Q: The target is 6-carboxy-5,6,7,8-tetrahydropterin synthase from Actinomycetota.

Target sequence: MYKIGVKRRFSAAHKLEGHPGKCARLHGHTWSVQAVFSSLETDHEGMVMDFDRVEAMLDEVIGPCDHQYLNEIDPFASLPPTAENVARVFFVWITKLLADAGVPVDLDEITVWESPDSWASYDGGRREGHGVTV

Starting binder sequence: QSRREKAFSILEGAIFLARRNGKDKLAAELEETYDDFKEDEYDDDSEETRDTLEAAKIMLNILLRQ

Computed backbone of the complex, before any changes:
């Protein structure tokens, strides 16, 4: 299994109502987003996917969030803009971009850093090979 | 000018623009942020002060584009 990863950054404000502590306030961050792609084989150029293409794909999904108040843009107007939900939304968006482009690679994981020390990730709900599916 | 002073100044400008533009829900959220930050005694170099200043800058830029 070959894997590649690309990391991009954007700045956004968000607020998490109903949570205790500092996350319940309006605050802004520079966010980091990492996408990991995999394939059993490389293409005719020896790549899983061109890094410039991966970066462009990430920029397409993060661009609508950059320098925005996440709570006022879809889907975060009705979905709490937690790092977990941002990771899941970006996972869904990039999966659609891969499908629309006919790219024969898997998106394994999106990881989102709300700060340098804190992250959340989404892997598409994968539970194979570890026993219980619930 | 300290980060706290900048944050208060930018939030005041954003509140004014939000009210002027008829964005009353957003203005109320900014006023709550202002009041909470005023009651907090975080250091000028704290993560909370930096995050509030960053939010204030983002919000002002959004409102200026409208």
């Amino acid at each position: 299994m070959y894997k590649i990863g690309v990391k991009r950054r954007f700045s956004a404000a968000h607020k998490l109502e109903g949570h205790p502590g500092k996350c319940a306030r309006l605050h802004g961050h520079t966010w980091s987003v990492q996408a990991v792609f995999s394939s059993l084989e490389t293409d005719h150029e020896g790549m899983v996917m061109d890094f410039d293409r991966v970066e462009a794909m990430l920029d397409e999904v993060i661009g609508p969030c950059d320098h925005q108040y996440l709570n006022e843009i879809d889907p975060f107007a009705s979905l709490p803009p937690t790092a977990e939900n941002v990771a899941r939304v970006f996972f869904v968006w990039i999966t659609k971009l891969l499908a629309d482009a006919g790219v024969p690679v898997d998106l394994d994981e999106i990881t989102v850093w709300e700060s340098p020390d804190s992250w959340a990730s989404y892997d598409g709900g994968r539970r194979e090979g570890h026993g219980v599916t619930v | 000018q300290s980060r706290r002073e900048k944050a208060f100044s930018i939030l005041e400008g954003a509140i004014f623009l939000a009210r002027r533009n008829g964005k009353d829900k957003l203005a109320a959220e900014l006023e709550e942020t202002y009041d909470d930050f005023k009651e907090d005694e975080y250091d000028d170099d704290s993560e909370e002060t930096r995050d509030t200043l960053e939010a204030a800058k983002i919000m002002l830029n959004i409102l200026l584009r409208q």

A: Every structure and binding outcome here is a prediction from modeling, not a measurement.

Q: The first round is A55E. In the binder's third helix, A55 rests against target L26 and H27. True or false: the change weakens predicted binding.

A: True, by a wide margin. The model no longer places the binder confidently. A long, charged glutamate probably cannot fit where a methyl group sat, so the starting design remains the running best.

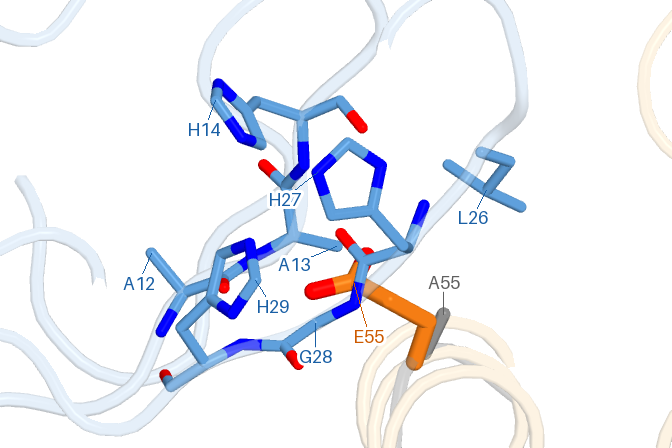
A55E overlaid on the earlier pose near target L26 and H27, with the old side chain gray, the new one orange and target residues blue. Each close-up shows one of several predicted models, with close polar atoms joined by dashes; only those that persist from model to model count as bonds in the text.

Q: Binder M59, a turn further along, packs against target Y69. Does M59A help, hurt or leave things neutral?

A: It hurts predicted binding. A59 keeps no consistent contact, and the binder's second helix loses salt bridges from E32 and D40 while gaining one from E29. Alanine is likely too short to cover the tyrosine ring.

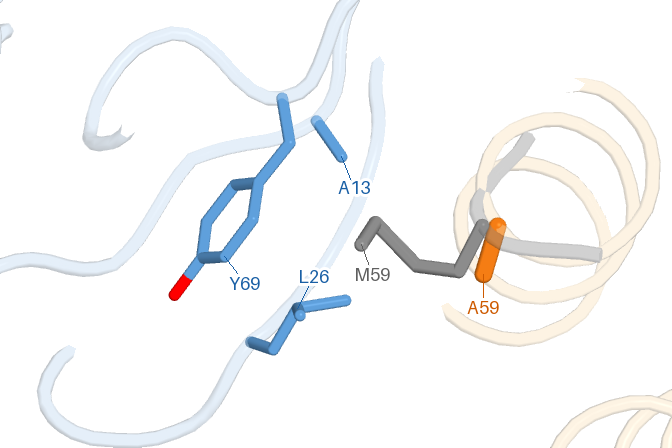
M59A with target A13, L26 and Y69.

Q: Binder E48, early in the third helix, lies against target K22. Would E48D be an upgrade?

A: No, the prediction is a wash. The shorter aspartate only grazes target K22 and H27, suggesting that the original packing adds little.

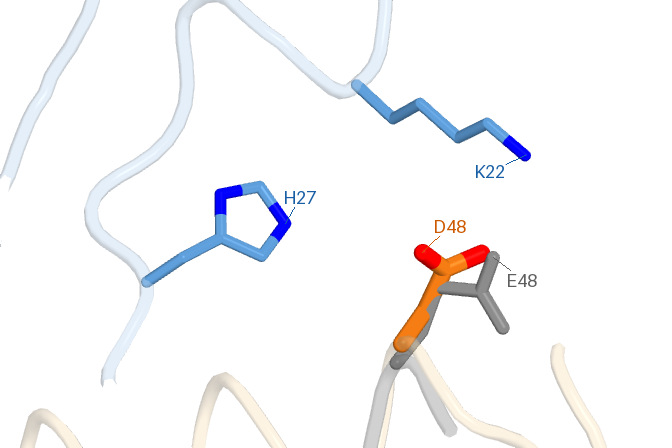
E48D with target K22 and H27.

Q: In the second helix, binder D36 just brushes target R25. Which way does predicted binding move with D36Q?

A: It stays about flat. Glutamine brushes R25 too, so the negative charge seems dispensable in this pose.

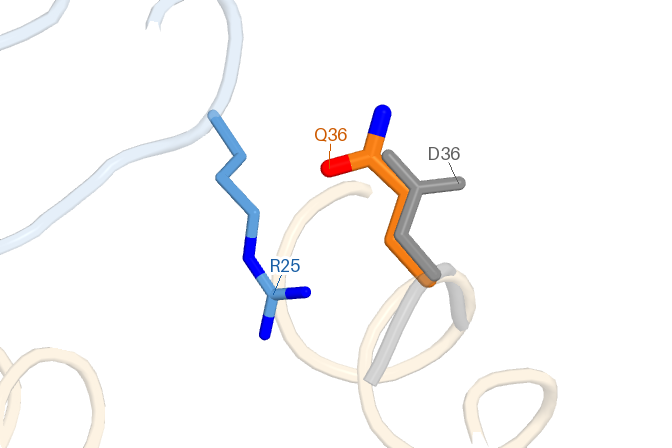
D36Q with target R25.

Q: The binder's own L26, in the second helix, packs against target Y69. True or false: L26I is expected to bind less well than the running best.

A: False; it does about as well. Isoleucine keeps Y69 and also reaches target E72. The two similarly sized hydrophobic side chains appear interchangeable here.

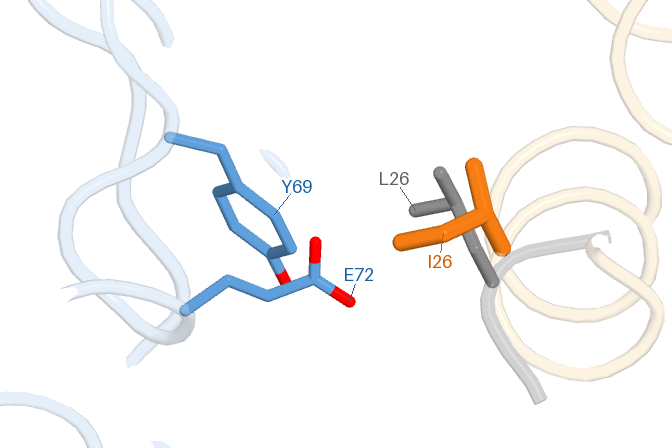
Binder L26I with target Y69 and E72.

Q: Back to binder A55, against target L26 and H27. How would you rate A55F?

A: It hurts badly in the prediction, leaving no reliable pose. With both glutamate and phenylalanine disruptive, lack of room is a likelier explanation than charge alone.

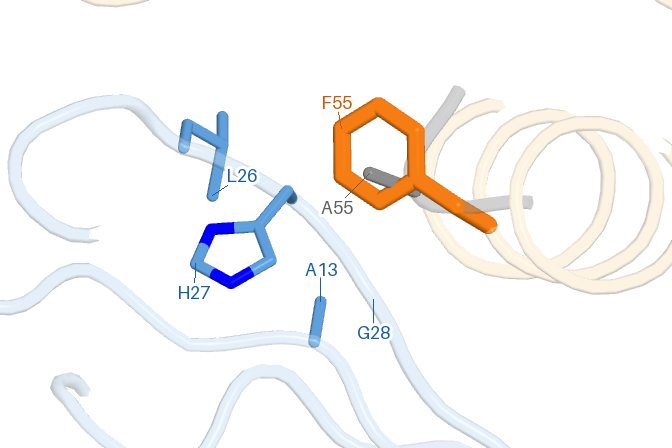
A55F with target A13, L26, H27 and G28.

Q: Binder I58, in the third helix, sits on target S11, A12, A13 and H67. Suppose I58W goes in. Is that an upgrade?

A: No, a steep predicted downgrade, and the binder's placement becomes uncertain. Isoleucine lies against a strand of small residues, where a broad indole ring would probably push the helix away.

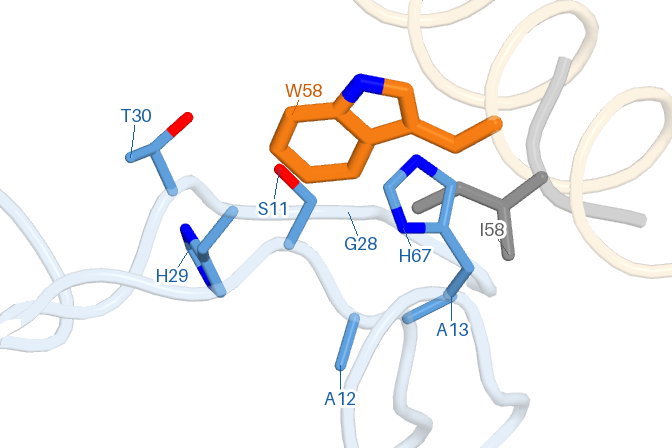
I58W with target S11, A12, A13 and H67.

Q: This round pairs L26A with E54S. Binder L26 touches target Y69, and E54, in the third helix, touches target G28. Where does predicted binding go?

A: Hardly anywhere. A26 loses steady contact, while S54 still meets G28. Neither long side chain seems essential, though the two effects could offset each other. The starting design is still the running best.

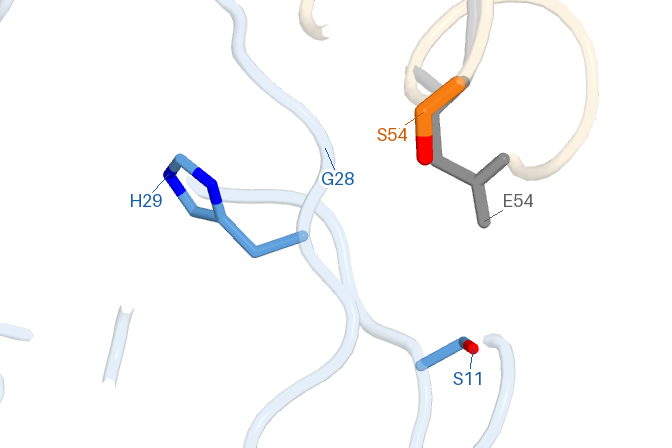
E54S with target S11, G28 and H29.

Q: Now E54P alone, at that same contact with target G28. True or false: predicted binding falls.

A: True, sharply, and no convincing pose emerges. Proline lacks the backbone NH that a helix needs for hydrogen bonding, so it likely distorts the stretch carrying binder A55 and I58.

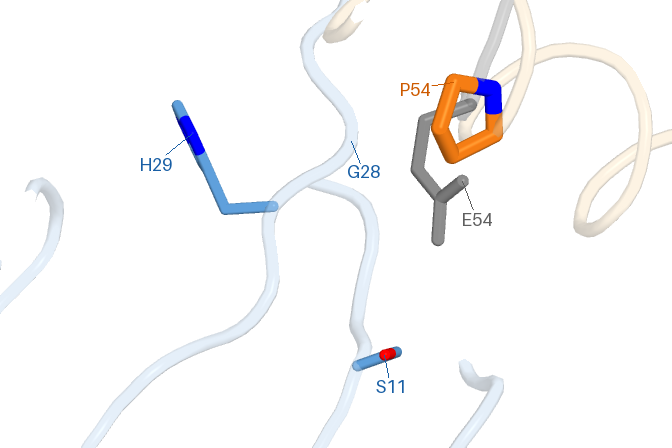
E54P with target S11, G28 and H29.

Q: Rate A55G, which removes the binder methyl group facing target L26 and H27.

A: It helps predicted binding and becomes the running best. G55 only skims target A13, L26, H27 and G28, but binder E54 now hydrogen-bonds to target T30, including its backbone, and binder M59 gains target L26. Glycine usually costs helix stability, yet here it may let the helix settle closer, consistent with the trouble larger residues have.

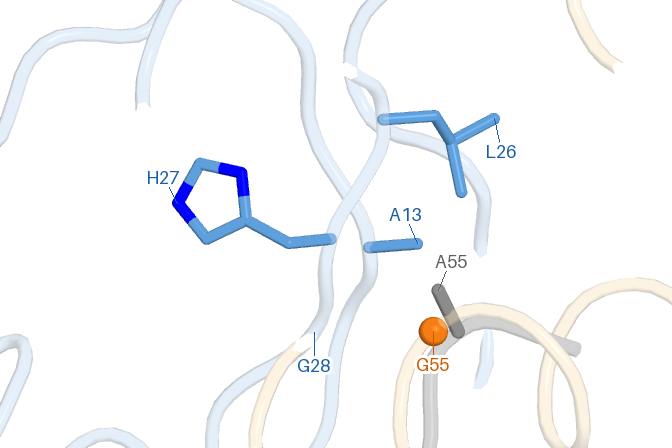
A55G with target A13, L26, H27 and G28.

Q: With G55 in place, binder L26 packs on target Y69, while E54 lies against target G28 and H29 and hydrogen-bonds to T30. Would L26V with E54L be an upgrade?

A: Yes, a predicted upgrade, and both carry forward. V26 merely grazes target E72, and L54 keeps G28 and H29 without the hydrogen bonds. In the binder's second helix, E29, L30 and D36 gain packing on target K15, L26 and R25 respectively, while T33 loses its packing. Leucine favors helices and may offset the neighboring glycine, but neither change can be credited alone.

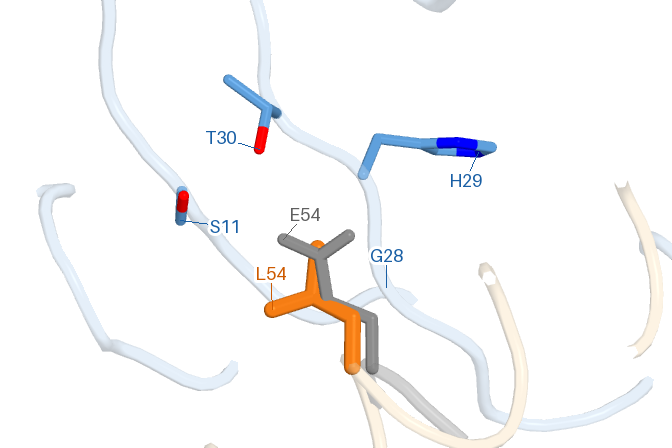
E54L with target S11, G28, H29 and T30.

Q: Next come L54W and I58F together. Binder L54 covers target G28 and H29, and I58 covers S11 through A13 and H67. Which direction does predicted binding take?

A: Far downward, with no dependable pose. Aromatic rings a turn apart probably crowd this close-fitting face. That agrees with I58W, although either change could be responsible.

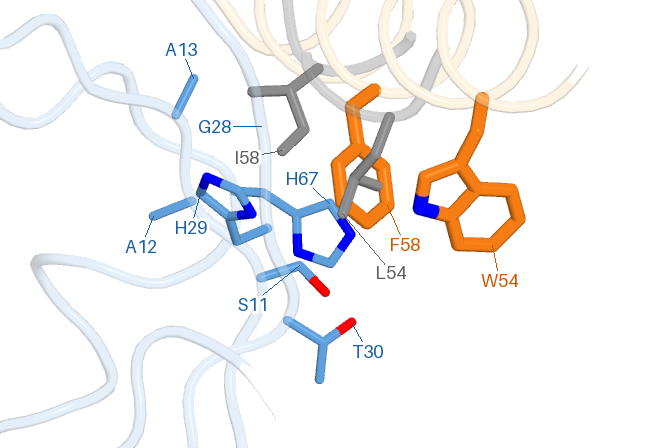
L54W and I58F with target S11, A13, G28, H29 and H67.

Q: Binder D51, in the third helix, packs on target H27 and makes a backbone-to-backbone hydrogen bond with G28. True or false: D51N lowers predicted binding.

A: False; it is about level. N51 loses the H27 packing but keeps the hydrogen bond, and binder I58 picks up target Q68. A bond between backbones needs no particular side chain, which may explain the tolerance. D51 stays.

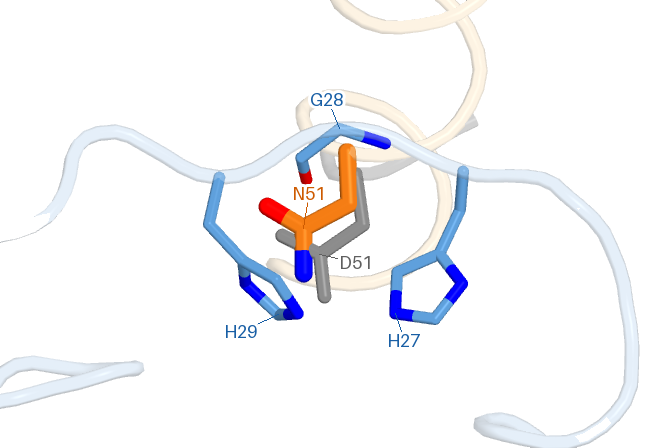
D51N with target H27, G28 and H29.

Q: Binder M59 now touches target L26 as well as Y69. Is M59V helpful, harmful or neutral?

A: Neutral in the prediction, so M59 stays. Valine keeps both contacts, and binder I58 again reaches target Q68. It apparently supplies enough hydrophobic bulk where alanine, in the starting design, does not.

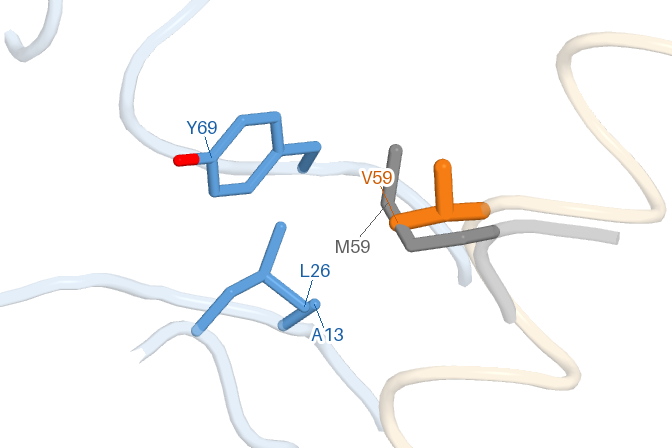
M59V with target A13, L26 and Y69.

Q: In the second helix, binder E29 packs on target K15, hydrogen-bonds to Y69 and sits near the like-charged E17. Is swapping in E29D an upgrade?

A: Yes, it improves predicted binding and becomes the running best. D29 gives up the Y69 bond but forms a salt bridge with K15 and packs on target L26, still near E17. Binder K23 now pairs with target E72, and binder K25 with E17, despite lying near K15. Binder E48 loses target K22. The shorter acid plausibly lets the charges on this side line up better.

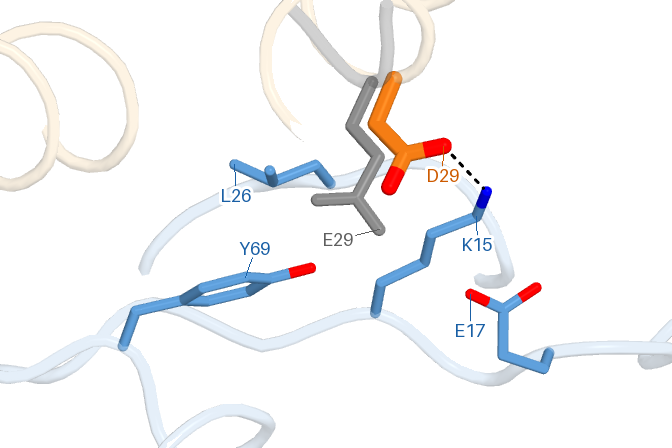
E29D with target K15, E17, L26 and Y69.

Q: Binder K23, in the loop before the second helix, has that salt bridge to target E72. How does predicted binding move with K23R?

A: It holds steady, so K23 stays. Arginine keeps the bridge, and binder D51 adds a hydrogen bond to target H29. Either positive side chain seems to serve.

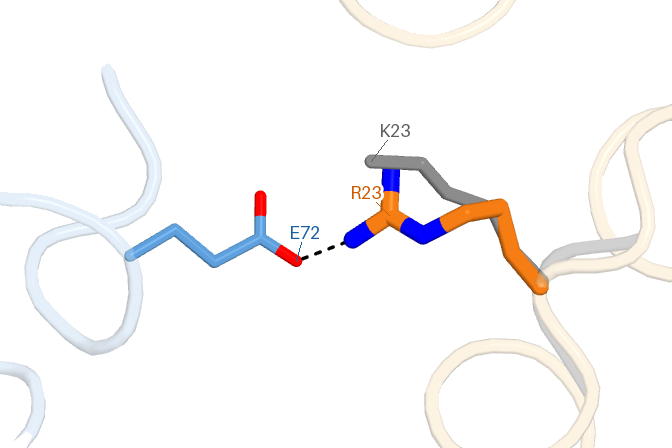
K23R with target E72.

Q: Binder L11, in the first helix, has no regular contact with the target. True or false: L11F is predicted to bind less well than the running best.

A: True. F11 makes no regular contact either, so direct contacts don't explain the drop. Binder D29 and T33 gain contacts, but the K23 bridge to target E72 and the D29 packing on target L26 disappear. The larger ring may shift how the binder's helices fit together.

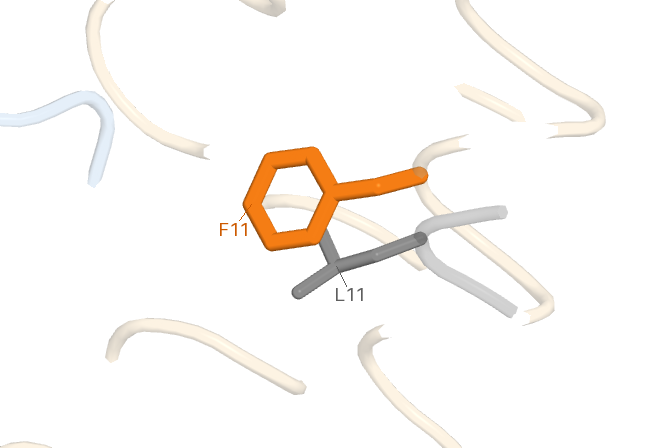
L11F, with no target residue close enough to be drawn.

Q: Binder V26 grazes target Y69 and E72, while D29 bridges to target K15 and packs on target L26. Rate V26Y combined with D29I.

A: The pair hurts predicted binding. Y26 packs on E72, and I29 on target L26 and Y69, but the K15 bridge goes, as do those from binder K23 and K25. New bridges from binder D40 and E48 to target R25 evidently don't compensate. Losing the charge pairs around K15, E17 and E72 is a likely cause, though the two changes can't be separated.

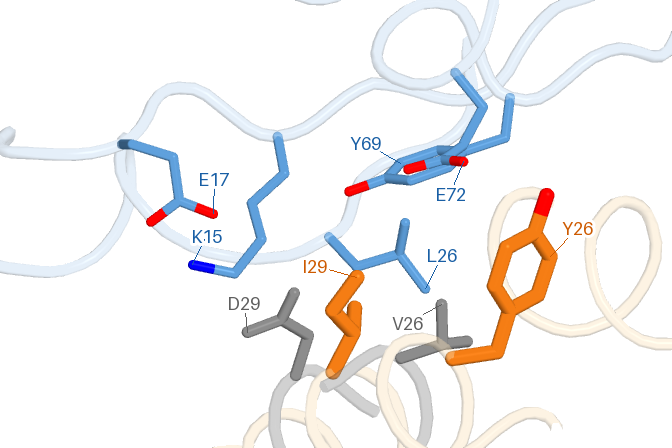
V26Y and D29I with target K15, E17, L26, Y69 and E72.

Q: Binder L30, in the second helix, packs against target L26. Would L30N be an upgrade?

A: No, a large predicted downgrade, with the model unsure where the binder sits. A polar amide is a poor partner for leucine, and it may also weaken the binder's own helix packing.

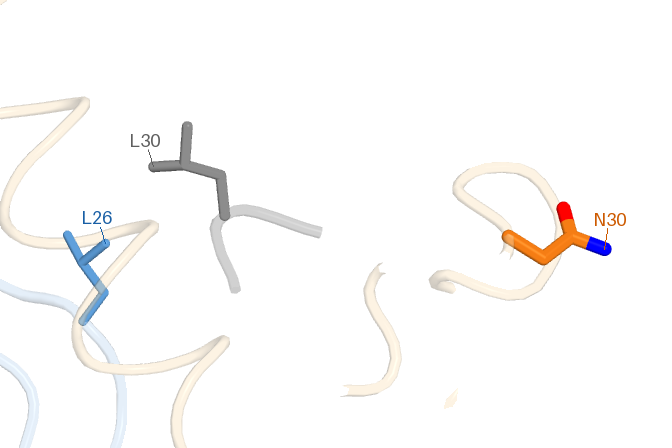
L30N overlaid on the earlier pose, with target L26.

Q: Which design is best overall?

A: The one carrying L26V, E29D, E54L and A55G. It is predicted to bind far better than the start, with a confidently modeled interface.

Final binder sequence: QSRREKAFSILEGAIFLARRNGKDKVAADLEETYDDFKEDEYDDDSEETRDTLLGAKIMLNILLRQ

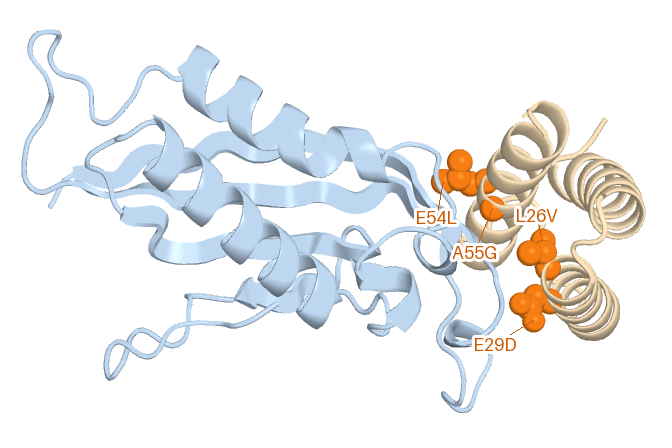
The whole final complex, with the target pale blue, the binder pale orange and side chains that differ from the start as orange spheres.

Q: What does this target want from a binder?

A: The predictions favor a third helix lying close against target S11 through A13 and L26 through H29. On the binder, that means glycine at 55, isoleucine at 58 and a backbone hydrogen bond from 51 to target G28. Leucine suits 54, though its gain comes paired with valine at 26.

They also favor hydrophobic cover for target L26 and Y69, supplied by leucine at binder 30, methionine or valine at 59, and isoleucine at 62, which is never varied. Around that patch, the preferred charges are aspartate at binder 29 for target K15 and lysine or arginine at 23 for target E72, with binder K25 meeting target E17. Binder positions 36, 48 and 51 tolerate the conservative changes tried, and 26 accepts several aliphatic residues.

The predictions disfavor large side chains at binder 55, aromatic bulk around 54 and 58, proline at 54, alanine at 59, asparagine at 30, and tyrosine at 26 combined with isoleucine at 29. Even away from the interface, they favor leucine over phenylalanine at 11.